# Designing a nanobody against a DUF3783 domain-containing protein

The target is a DUF3783 domain-containing protein from Thermotogae, or possibly one domain of it.

Target sequence: MRKPEFGRSVLLYCDEETTFLVRNSLISVNVIDCIGLENYTLKEILDQEDISGNGKANRNEERFCYAIFNGFDNNAIGNTIKEIRQLLQKDWIFASTTESNLNWKLEDLLAELTQEHDYFMKGRRVELEE

Starting nanobody, numbered sequentially along the chain: QVQLVESGGGLVQAGGSLRLSCAASGAISSFRLLTWFRQAPGKEREFVAAVRGSDGSTTYLPSVKGRFTISRDNAKNTVYLQMSSLKPEDTAVYYCGGYKRSSSRRSPSKTYWGQGTQVTVSS

A model of the two together, with the target as the first chain:
Amino acid sequence: MRKPEFGRSVLLYCDEETTFLVRNSLISVNVIDCIGLENYTLKEILDQEDISGNGKANRNEERFCYAIFNGFDNNAIGNTIKEIRQLLQKDWIFASTTESNLNWKLEDLLAELTQEHDYFMKGRRVELEE
Amino acid sequence: QVQLVESGGGLVQAGGSLRLSCAASGAISSFRLLTWFRQAPGKEREFVAAVRGSDGSTTYLPSVKGRFTISRDNAKNTVYLQMSSLKPEDTAVYYCGGYKRSSSRRSPSKTYWGQGTQVTVSS
């Protein structure tokens, strides 16, 4: 099956319903559903249109939805984040591809982003471990 | 295989109400998500509302929240959009849509769209 060639991609890791809404709202962007692609690198996902997942395809009901931008300039990223947040009341983690993280497996990047988020939030609020 | 047909559009005064219906030719209980989108002339398609098949939870475009209500009737295989406090900026063609799980991991999900029904809100 074909897809538009726009040069901008979003690697989306989220529940099926949210993915459907994002894909149908961002019609000028190549939205890649990454459920099942956890064991592939970002570069592998971006380089191949019909890659088959072999990981934990059905565990996307965690704390966060993730969107990873590839090929966006800064203004486009900001506008796209606003569109996504306006659509859905989800806890989002946003990131961009980098020269370094293109070689990371998706699952490792998602874990790192979650860990960074938790560290940031912990530094901003009182611990509730009493 | 499943067809979605919208009805109930028309001309209505600002502040008025209208109920859109979307009849499915098959069981809607198998849809993971049922939605309404709209498109005004010269604008991109815009999400309006969705209802989940699993638990009936709903999501709305912020500008319509509190004014529009999406619902489903599995016995009648019909999805509704109840619109109230209508404004001229709600003028658009409204499309019913649905999502079923794809059998392929990377293929696009099976999606279904109706042909649309026109809603025109006069000032």
């Amino acid at each position: 099956m074909r897809k538009p060639e726009f040069g901008r991609s979003v690697l989306l890791y989220c529940d099926e319903e949210t993915t459907f809404l994002v894909r149908n709202s961002l019609i000028s962007v190549n939205v890649i559903d990454c459920i099942g692609l956890e064991n592939y690198t970002l570069k592998e996902i971006l380089d191949q249109e019909d890659i088959s997942g072999n990981g934990k395809a059905n565990r996307n009901e965690e704390r966060f939805c993730y969107a990873i931008f590839n090929g966006f300039d800064n203004n486009a990223i900001g506008n796209t984040i606003k569109e996504i947040r306006q659509l859905l009341q989800k806890d989002w983690i946003f990131a961009s591809t980098t020269e370094s993280n293109l070689n990371w497996k998706l699952e490792d990047l998602l874990a790192e982003l979650t860990q960074e988020h938790d560290y940031f939030m912990k530094g901003r609020r009182v611990e509730l471990e009493e | 295989q499943v067809q979605l047909v919208e009805s109930g559009g028309g001309l209505v005064q600002a502040g008025g109400s209208l109920r859109l219906s979307c009849a499915a030719s098959g069981a809607i209980s198998s849809f993971r998500l049922l939605t309404w989108f709209r498109q005004a002339p010269g604008k991109e398609r815009e999400f309006v509302a969705a209802v989940r098949g699993s638990d009936g939870s709903t999501t709305y475009l912020p500008s319509v929240k509190g004014r529009f209500t999406i619902s489903r009737d599995n016995a009648k295989n019909t999805v509704y959009l109840q619109m109230s406090s209508l404004k001229p900026e709600d003028t658009a063609v409204y499309y019913c849509g649905g999502y079923k799980r794809s059998s392929s991991r990377r293929s696009p999900s099976k999606t279904y769209w109706g042909q649309g029904t026109q809603v025109t809100v006069s000032s």

All structures and outcomes here are computed by structure prediction, and none is measured in an assay.

## The binder's CDR loops

The first mutant carries R52T in CDR2 and Y99N in CDR3, and the predicted consequence is a loss of binding. The comparison is always with the parent, the best design so far, which here is the starting nanobody. Neither is placed reliably on the target, so contacts cannot explain the loss.

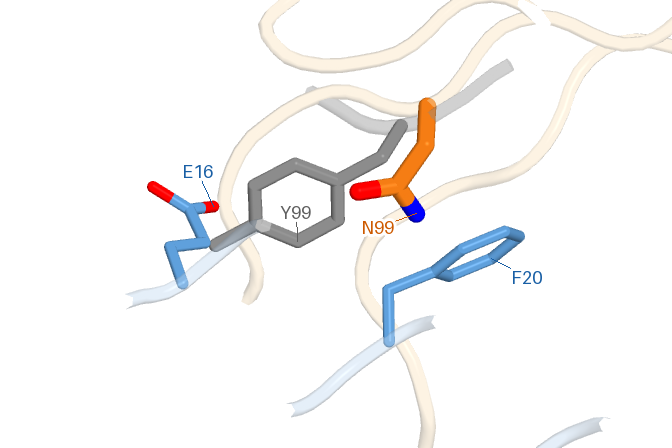
Y99N near target E16 and F20, with the old side chain gray, the new one orange and target residues blue. Dashes in these pictures mark polar contacts in a single prediction; only those that persist from model to model count as bonds in the text.

Introduce R101L and R106K, both in CDR3, and you get a decline in predicted binding. One mutation removes a positive charge and the other preserves one, but there is still no trustworthy complex to interpret.

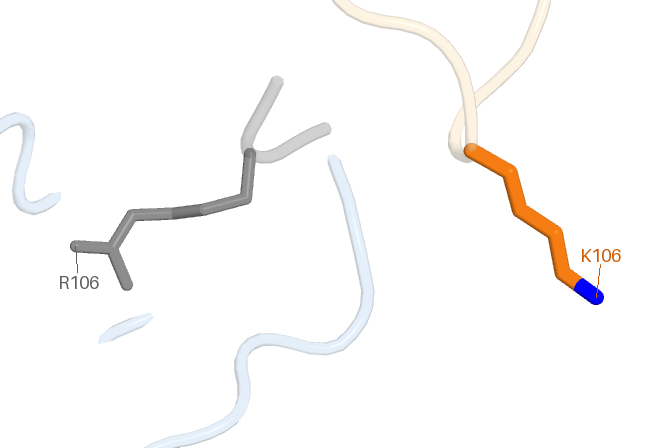
R106K, with the old binder laid onto the new pose and no target residue close enough to draw.

If L33I in CDR1 and T111I in CDR3 are introduced, binding is predicted to weaken. The first reshapes a hydrophobic side chain and the second replaces a polar one. The docking remains uncertain, leaving the cause open.

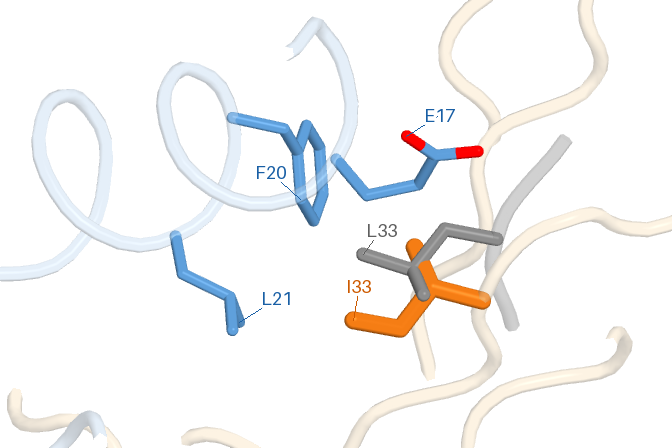
L33I with target E17, F20 and L21.

For K100E with R105D, both in CDR3, the computed effect on binding is strongly favorable, and this mutant becomes the parent. The nanobody now docks with confidence, yet neither new residue keeps a steady hold on the target. Replacing basic residues with acidic ones may change the loop's shape or overall electrostatics, but direct contacts do not explain the gain.

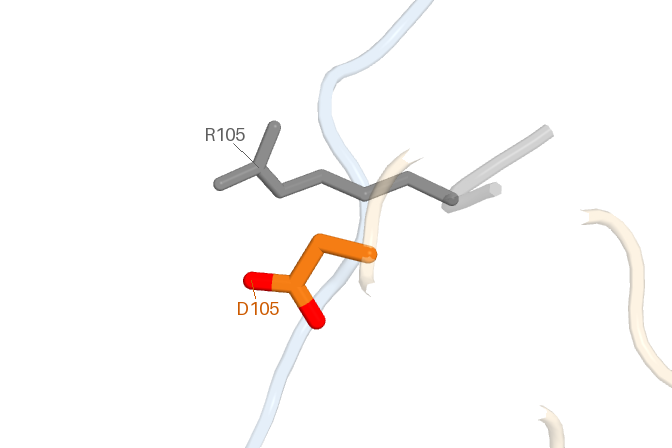
R105D, with the old binder laid onto the new pose and no target residue near enough to show.

## Around target L87 and K90

R52D with T59S, both in CDR2, weakens predicted binding. Binder R52 sits near the like charge of target K90, but aspartate forms no lasting contact in its place. Binder T59 hydrogen-bonds to the backbone of target Q86 and L87 and rests against L87 and L88. Serine keeps only the bond to L87, suggesting that threonine's methyl group helps seat this position.

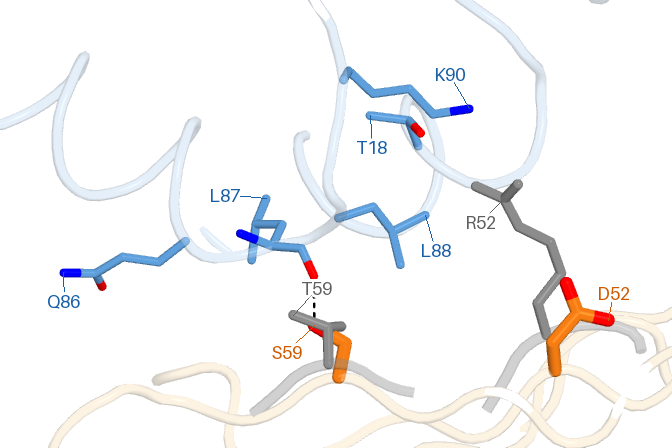
T59S and R52D with target Q86, L87, L88 and K90.

## The target helix from E16 to L21

After L33P and Y99F, the predicted affinity is lower. Binder L33 lies against target E17, F20 and L21, contacts that proline gives up. Phenylalanine at binder position 99 still meets target E16 and F20, and adds E17, but lacks the hydroxyl that bonds to E16. Binder R32 also loses its salt bridge to target E17, and new bridges from binder R52 to target D15 and E17 do not make up the difference.

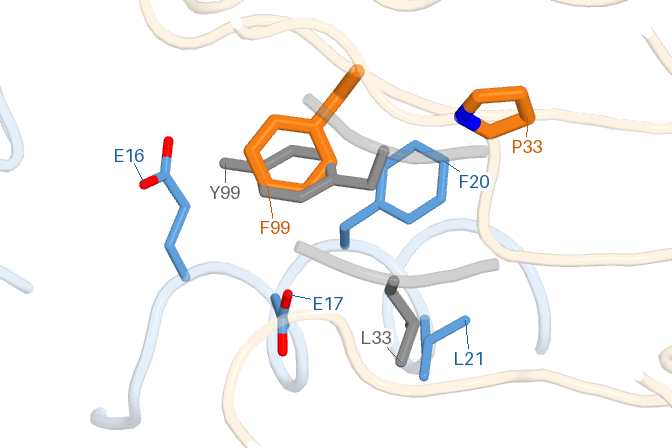
Y99F and L33P with target E16, E17, F20 and L21.

Pairing L33V with Y99H brings a large loss in predicted binding. The model can no longer place the nanobody reliably. Valine is shorter than leucine and histidine is smaller and more polar than tyrosine, so either may cover target F20 less well.

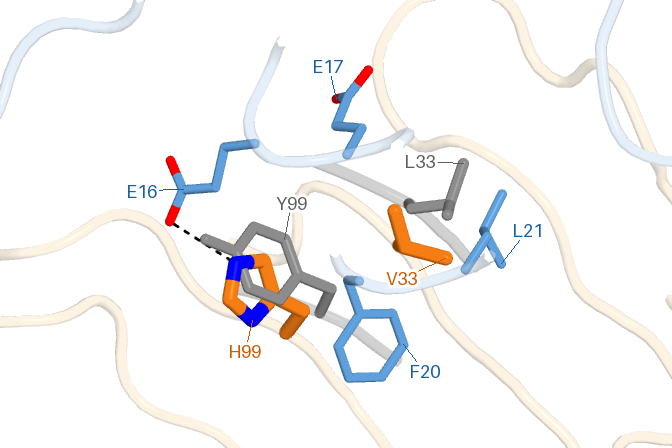
L33V and Y99H with target E16, E17, F20 and L21.

Introduce R32L in CDR1 with R52T and predicted binding barely shifts, so the parent stays. Binder R32 forms salt bridges with target E16 and E17, while leucine simply leans against them. T52 has no steady partner. These bridges appear dispensable, although removing a positive charge near target K90 could offset their loss.

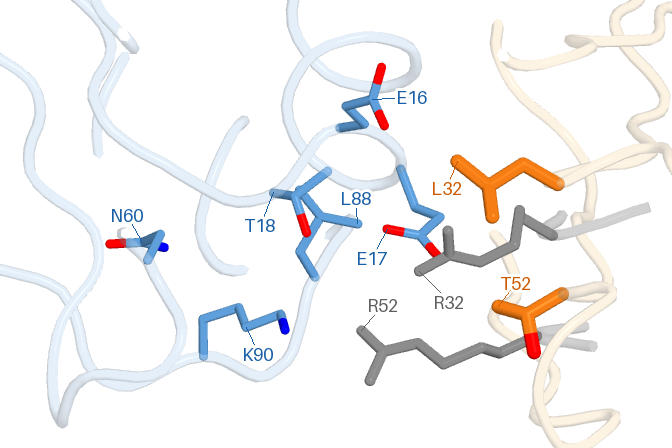
R32L and R52T with target E16, E17, L88 and K90.

If L33P and T111F are introduced, binding is expected to weaken sharply. Both original residues touch target F20, and the mutant has no dependable docking. Proline may again forfeit the hydrophobic contacts at position 33, while phenylalanine may crowd position 111.

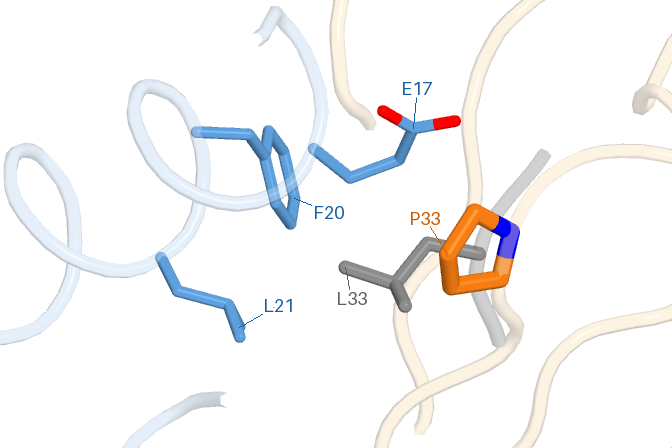
L33P laid onto the parent's pose, with target E17, F20 and L21.

The computed effect of R52Y with R101I is strongly unfavorable. Binder R101 forms a salt bridge with target E16 and hydrogen-bonds to the backbone of target K56 and A57. Isoleucine still touches E16 but can make none of those bonds. Y52 reaches target E17, while binder F37, T59 and P62 lose contact with target L21, L88 and Q86, respectively, suggesting a wider shift in the fit.

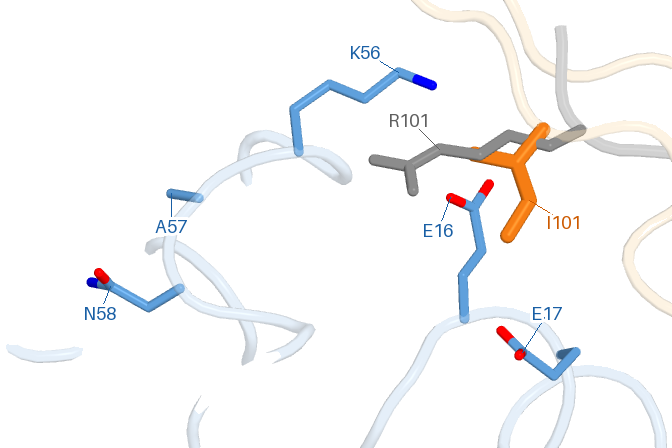
R101I with target E16, E17, K56 and A57.

L33Y with T59V greatly weakens predicted binding. No reliable complex remains. Tyrosine may be too bulky for leucine's place beside target F20 and L21, and valine lacks threonine's hydroxyl for bonding to the target backbone at Q86 and L87.

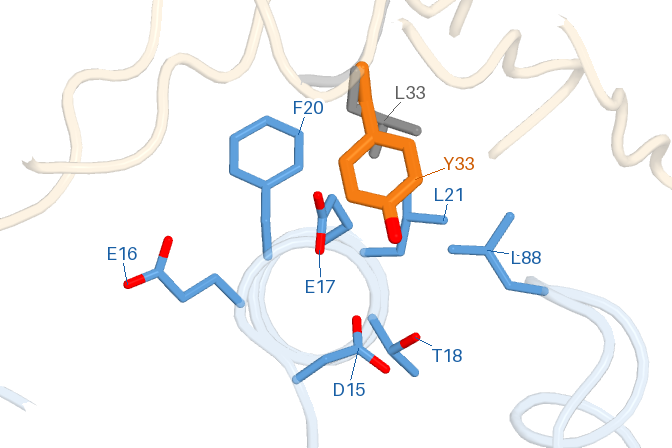
L33Y laid onto the parent's pose, with target E17, F20, L21 and L88.

## CDR3 and its neighbors at target E16

After Y99F and E100K, the predicted affinity is about the same, and the parent is kept. F99 gives up the hydrogen bond to target E16 but keeps its ring against E16 and F20, and also touches E17. Binder position 100 has no stable contact with either charge. This suggests that neither the hydroxyl nor E100 is essential, and makes proline the likelier culprit in the earlier L33P and Y99F mutant.

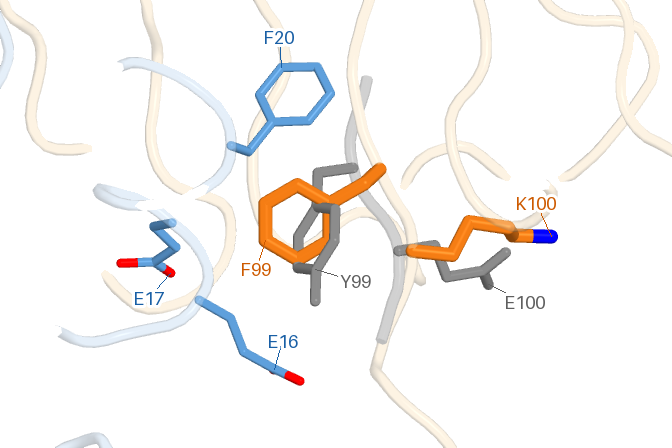
Y99F and E100K with target E16, E17 and F20.

R32Y together with R101Y causes a large loss in modelled binding. The docking becomes uncertain. Both arginines pair with target E16, and R32 with E17 too, which neutral tyrosines cannot reproduce. Since leucine is tolerated at binder position 32, the loss of R101 or the bulk of the rings is a plausible cause.

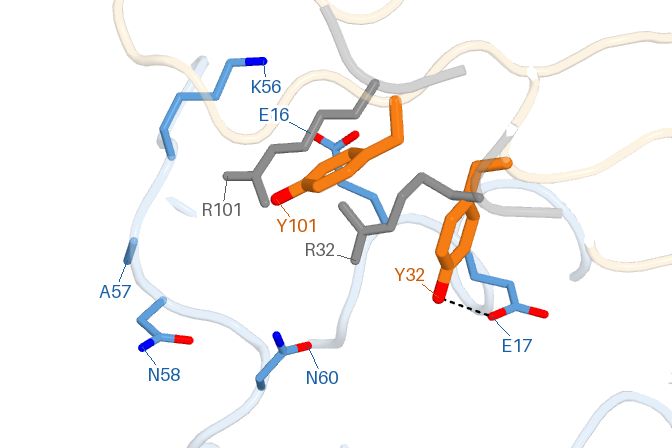
R101Y and R32Y with target E16, E17, K56 and A57.

Introduce R52W and R101N and predicted binding declines. W52 gains contact with target E17, L21 and L88, while binder T59 loses L88. The short, neutral N101 only grazes target E16, without arginine's salt bridge or its bonds to the backbone of target K56 and A57. The added hydrophobic contact seems insufficient to compensate.

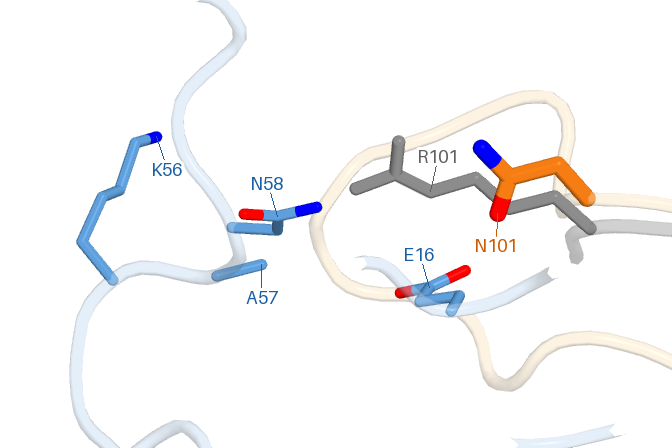
R101N with target E16, K56 and A57.

If R32N and the CDR3 mutation G98N are introduced, binding is predicted to weaken greatly. The mutant has no settled position on the target. N32 offers neither arginine's charge nor leucine's nonpolar surface to target E16 and E17. Binder G98 just brushes target F20, and a side chain there may crowd the interface or distort the loop.

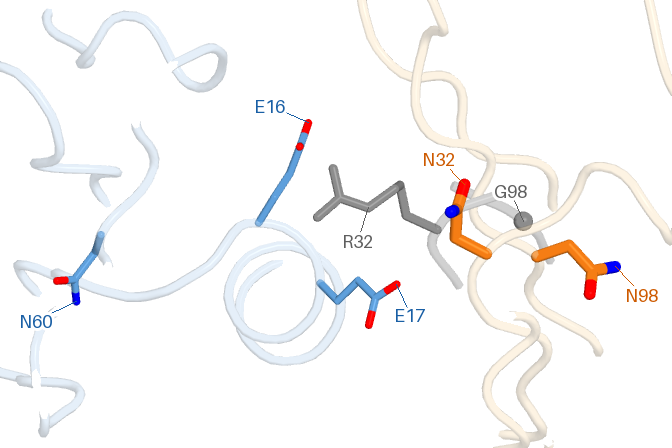
R32N and G98N with target E16, E17 and N60.

## The surface around target F20 and R23

For R32L with T111E, the computed effect on binding is favorable, and this mutant becomes the parent. L32 again rests against target E16 and E17. E111 keeps threonine's contact with target F20 and adds a salt bridge to target R23, while binder R52 gains one to target E17. R32L made little difference alongside R52T, so the bridge to R23 is an appealing explanation, though T111E is never tested alone.

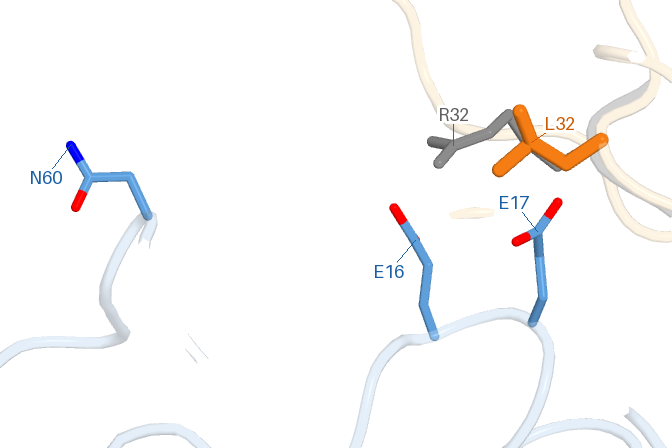
R32L with target E16, E17 and N60.

L33I with S57H in CDR2 strengthens predicted binding, and both mutations are carried forward. I33 retains leucine's contacts with target E17, F20 and L21. H57 lightly touches target L88 and Q89, where serine had no steady partner. Binder R52 loses its bridge to target E17, and binder E44 its contact with target I27. A subtly better fit is possible, but the contacts do not clearly explain the gain. L33I fared worse earlier, with a different partner and parent.

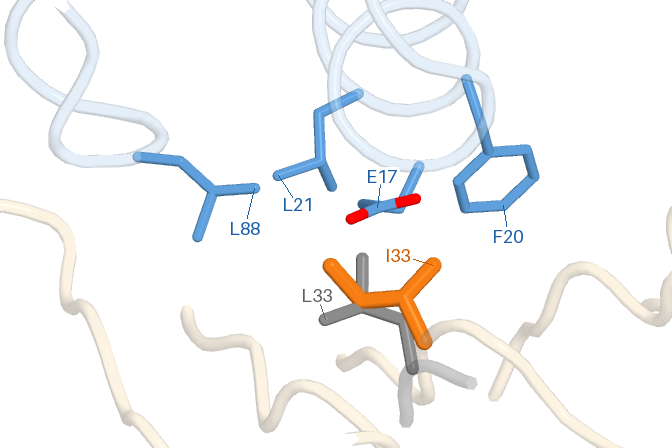
L33I with target E17, F20, L21 and L88.

After R52L and Y99D, the predicted affinity is much lower. The complex can no longer be modelled with confidence. D99 removes the ring against target F20 and would put a negative charge near target E16, a likely repulsion. Replacing binder R52, which touches target E17, may also contribute.

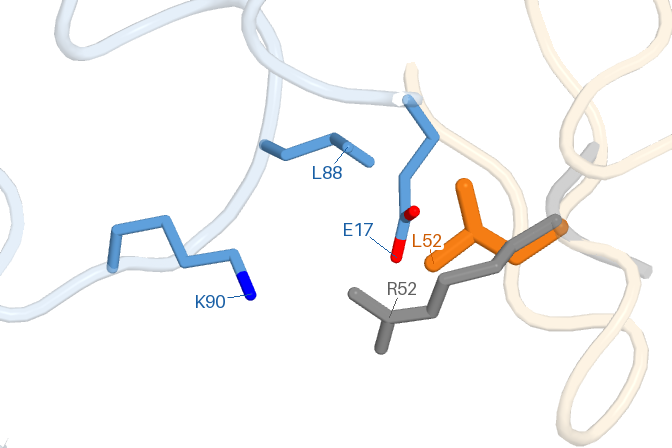
R52L laid onto the parent's pose, with target E17, L88 and K90.

## The whole interface

The best design carries R32L, L33I, S57H, K100E, R105D and T111E. It is predicted to bind far better than the starting nanobody, with a confidently modelled interface.

Final sequence: QVQLVESGGGLVQAGGSLRLSCAASGAISSFLILTWFRQAPGKEREFVAAVRGSDGHTTYLPSVKGRFTISRDNAKNTVYLQMSSLKPEDTAVYYCGGYERSSSDRSPSKEYWGQGTQVTVSS

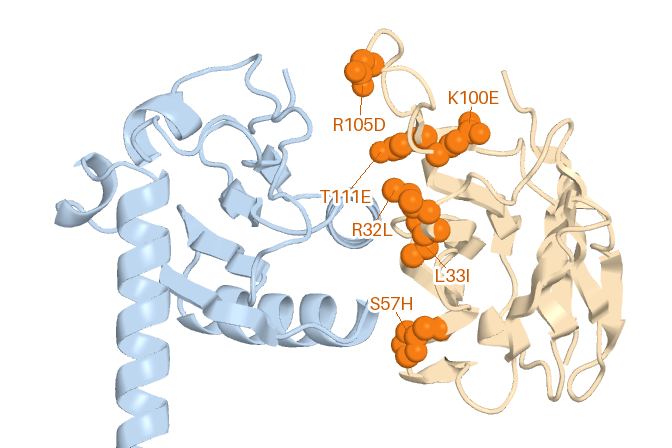
The final complex, with the target pale blue, the binder pale orange and side chains that differ from the start as orange spheres.

The predictions favor a binder that covers the hydrophobic patch at target F20, L21 and L87 and matches the charges around it. That means leucine or isoleucine at binder position 33 and tyrosine or phenylalanine at 99. The binder's framework contributes too, with W113 against target F20 and N24, F37 against N24, F47 against L21 and L87, and P62 against Q86.

Around this patch, they favor binder R101 paired with target E16, binder E111 bridging to target R23 and hydrogen-bonding to N24, and binder T59 bonding to the target backbone at Q86 and L87. Leucine suffices at binder position 32, and no mutant replacing R52 improves on its parent. The acidic pair at binder positions 100 and 105 and histidine at 57 accompany gains without a clear contact explanation.

Because every mutation comes with a partner, the warnings are inferences. The predictions disfavor proline, valine or tyrosine at binder position 33, small polar or acidic residues at 99, replacing G98 with asparagine, and giving up R101 or T59.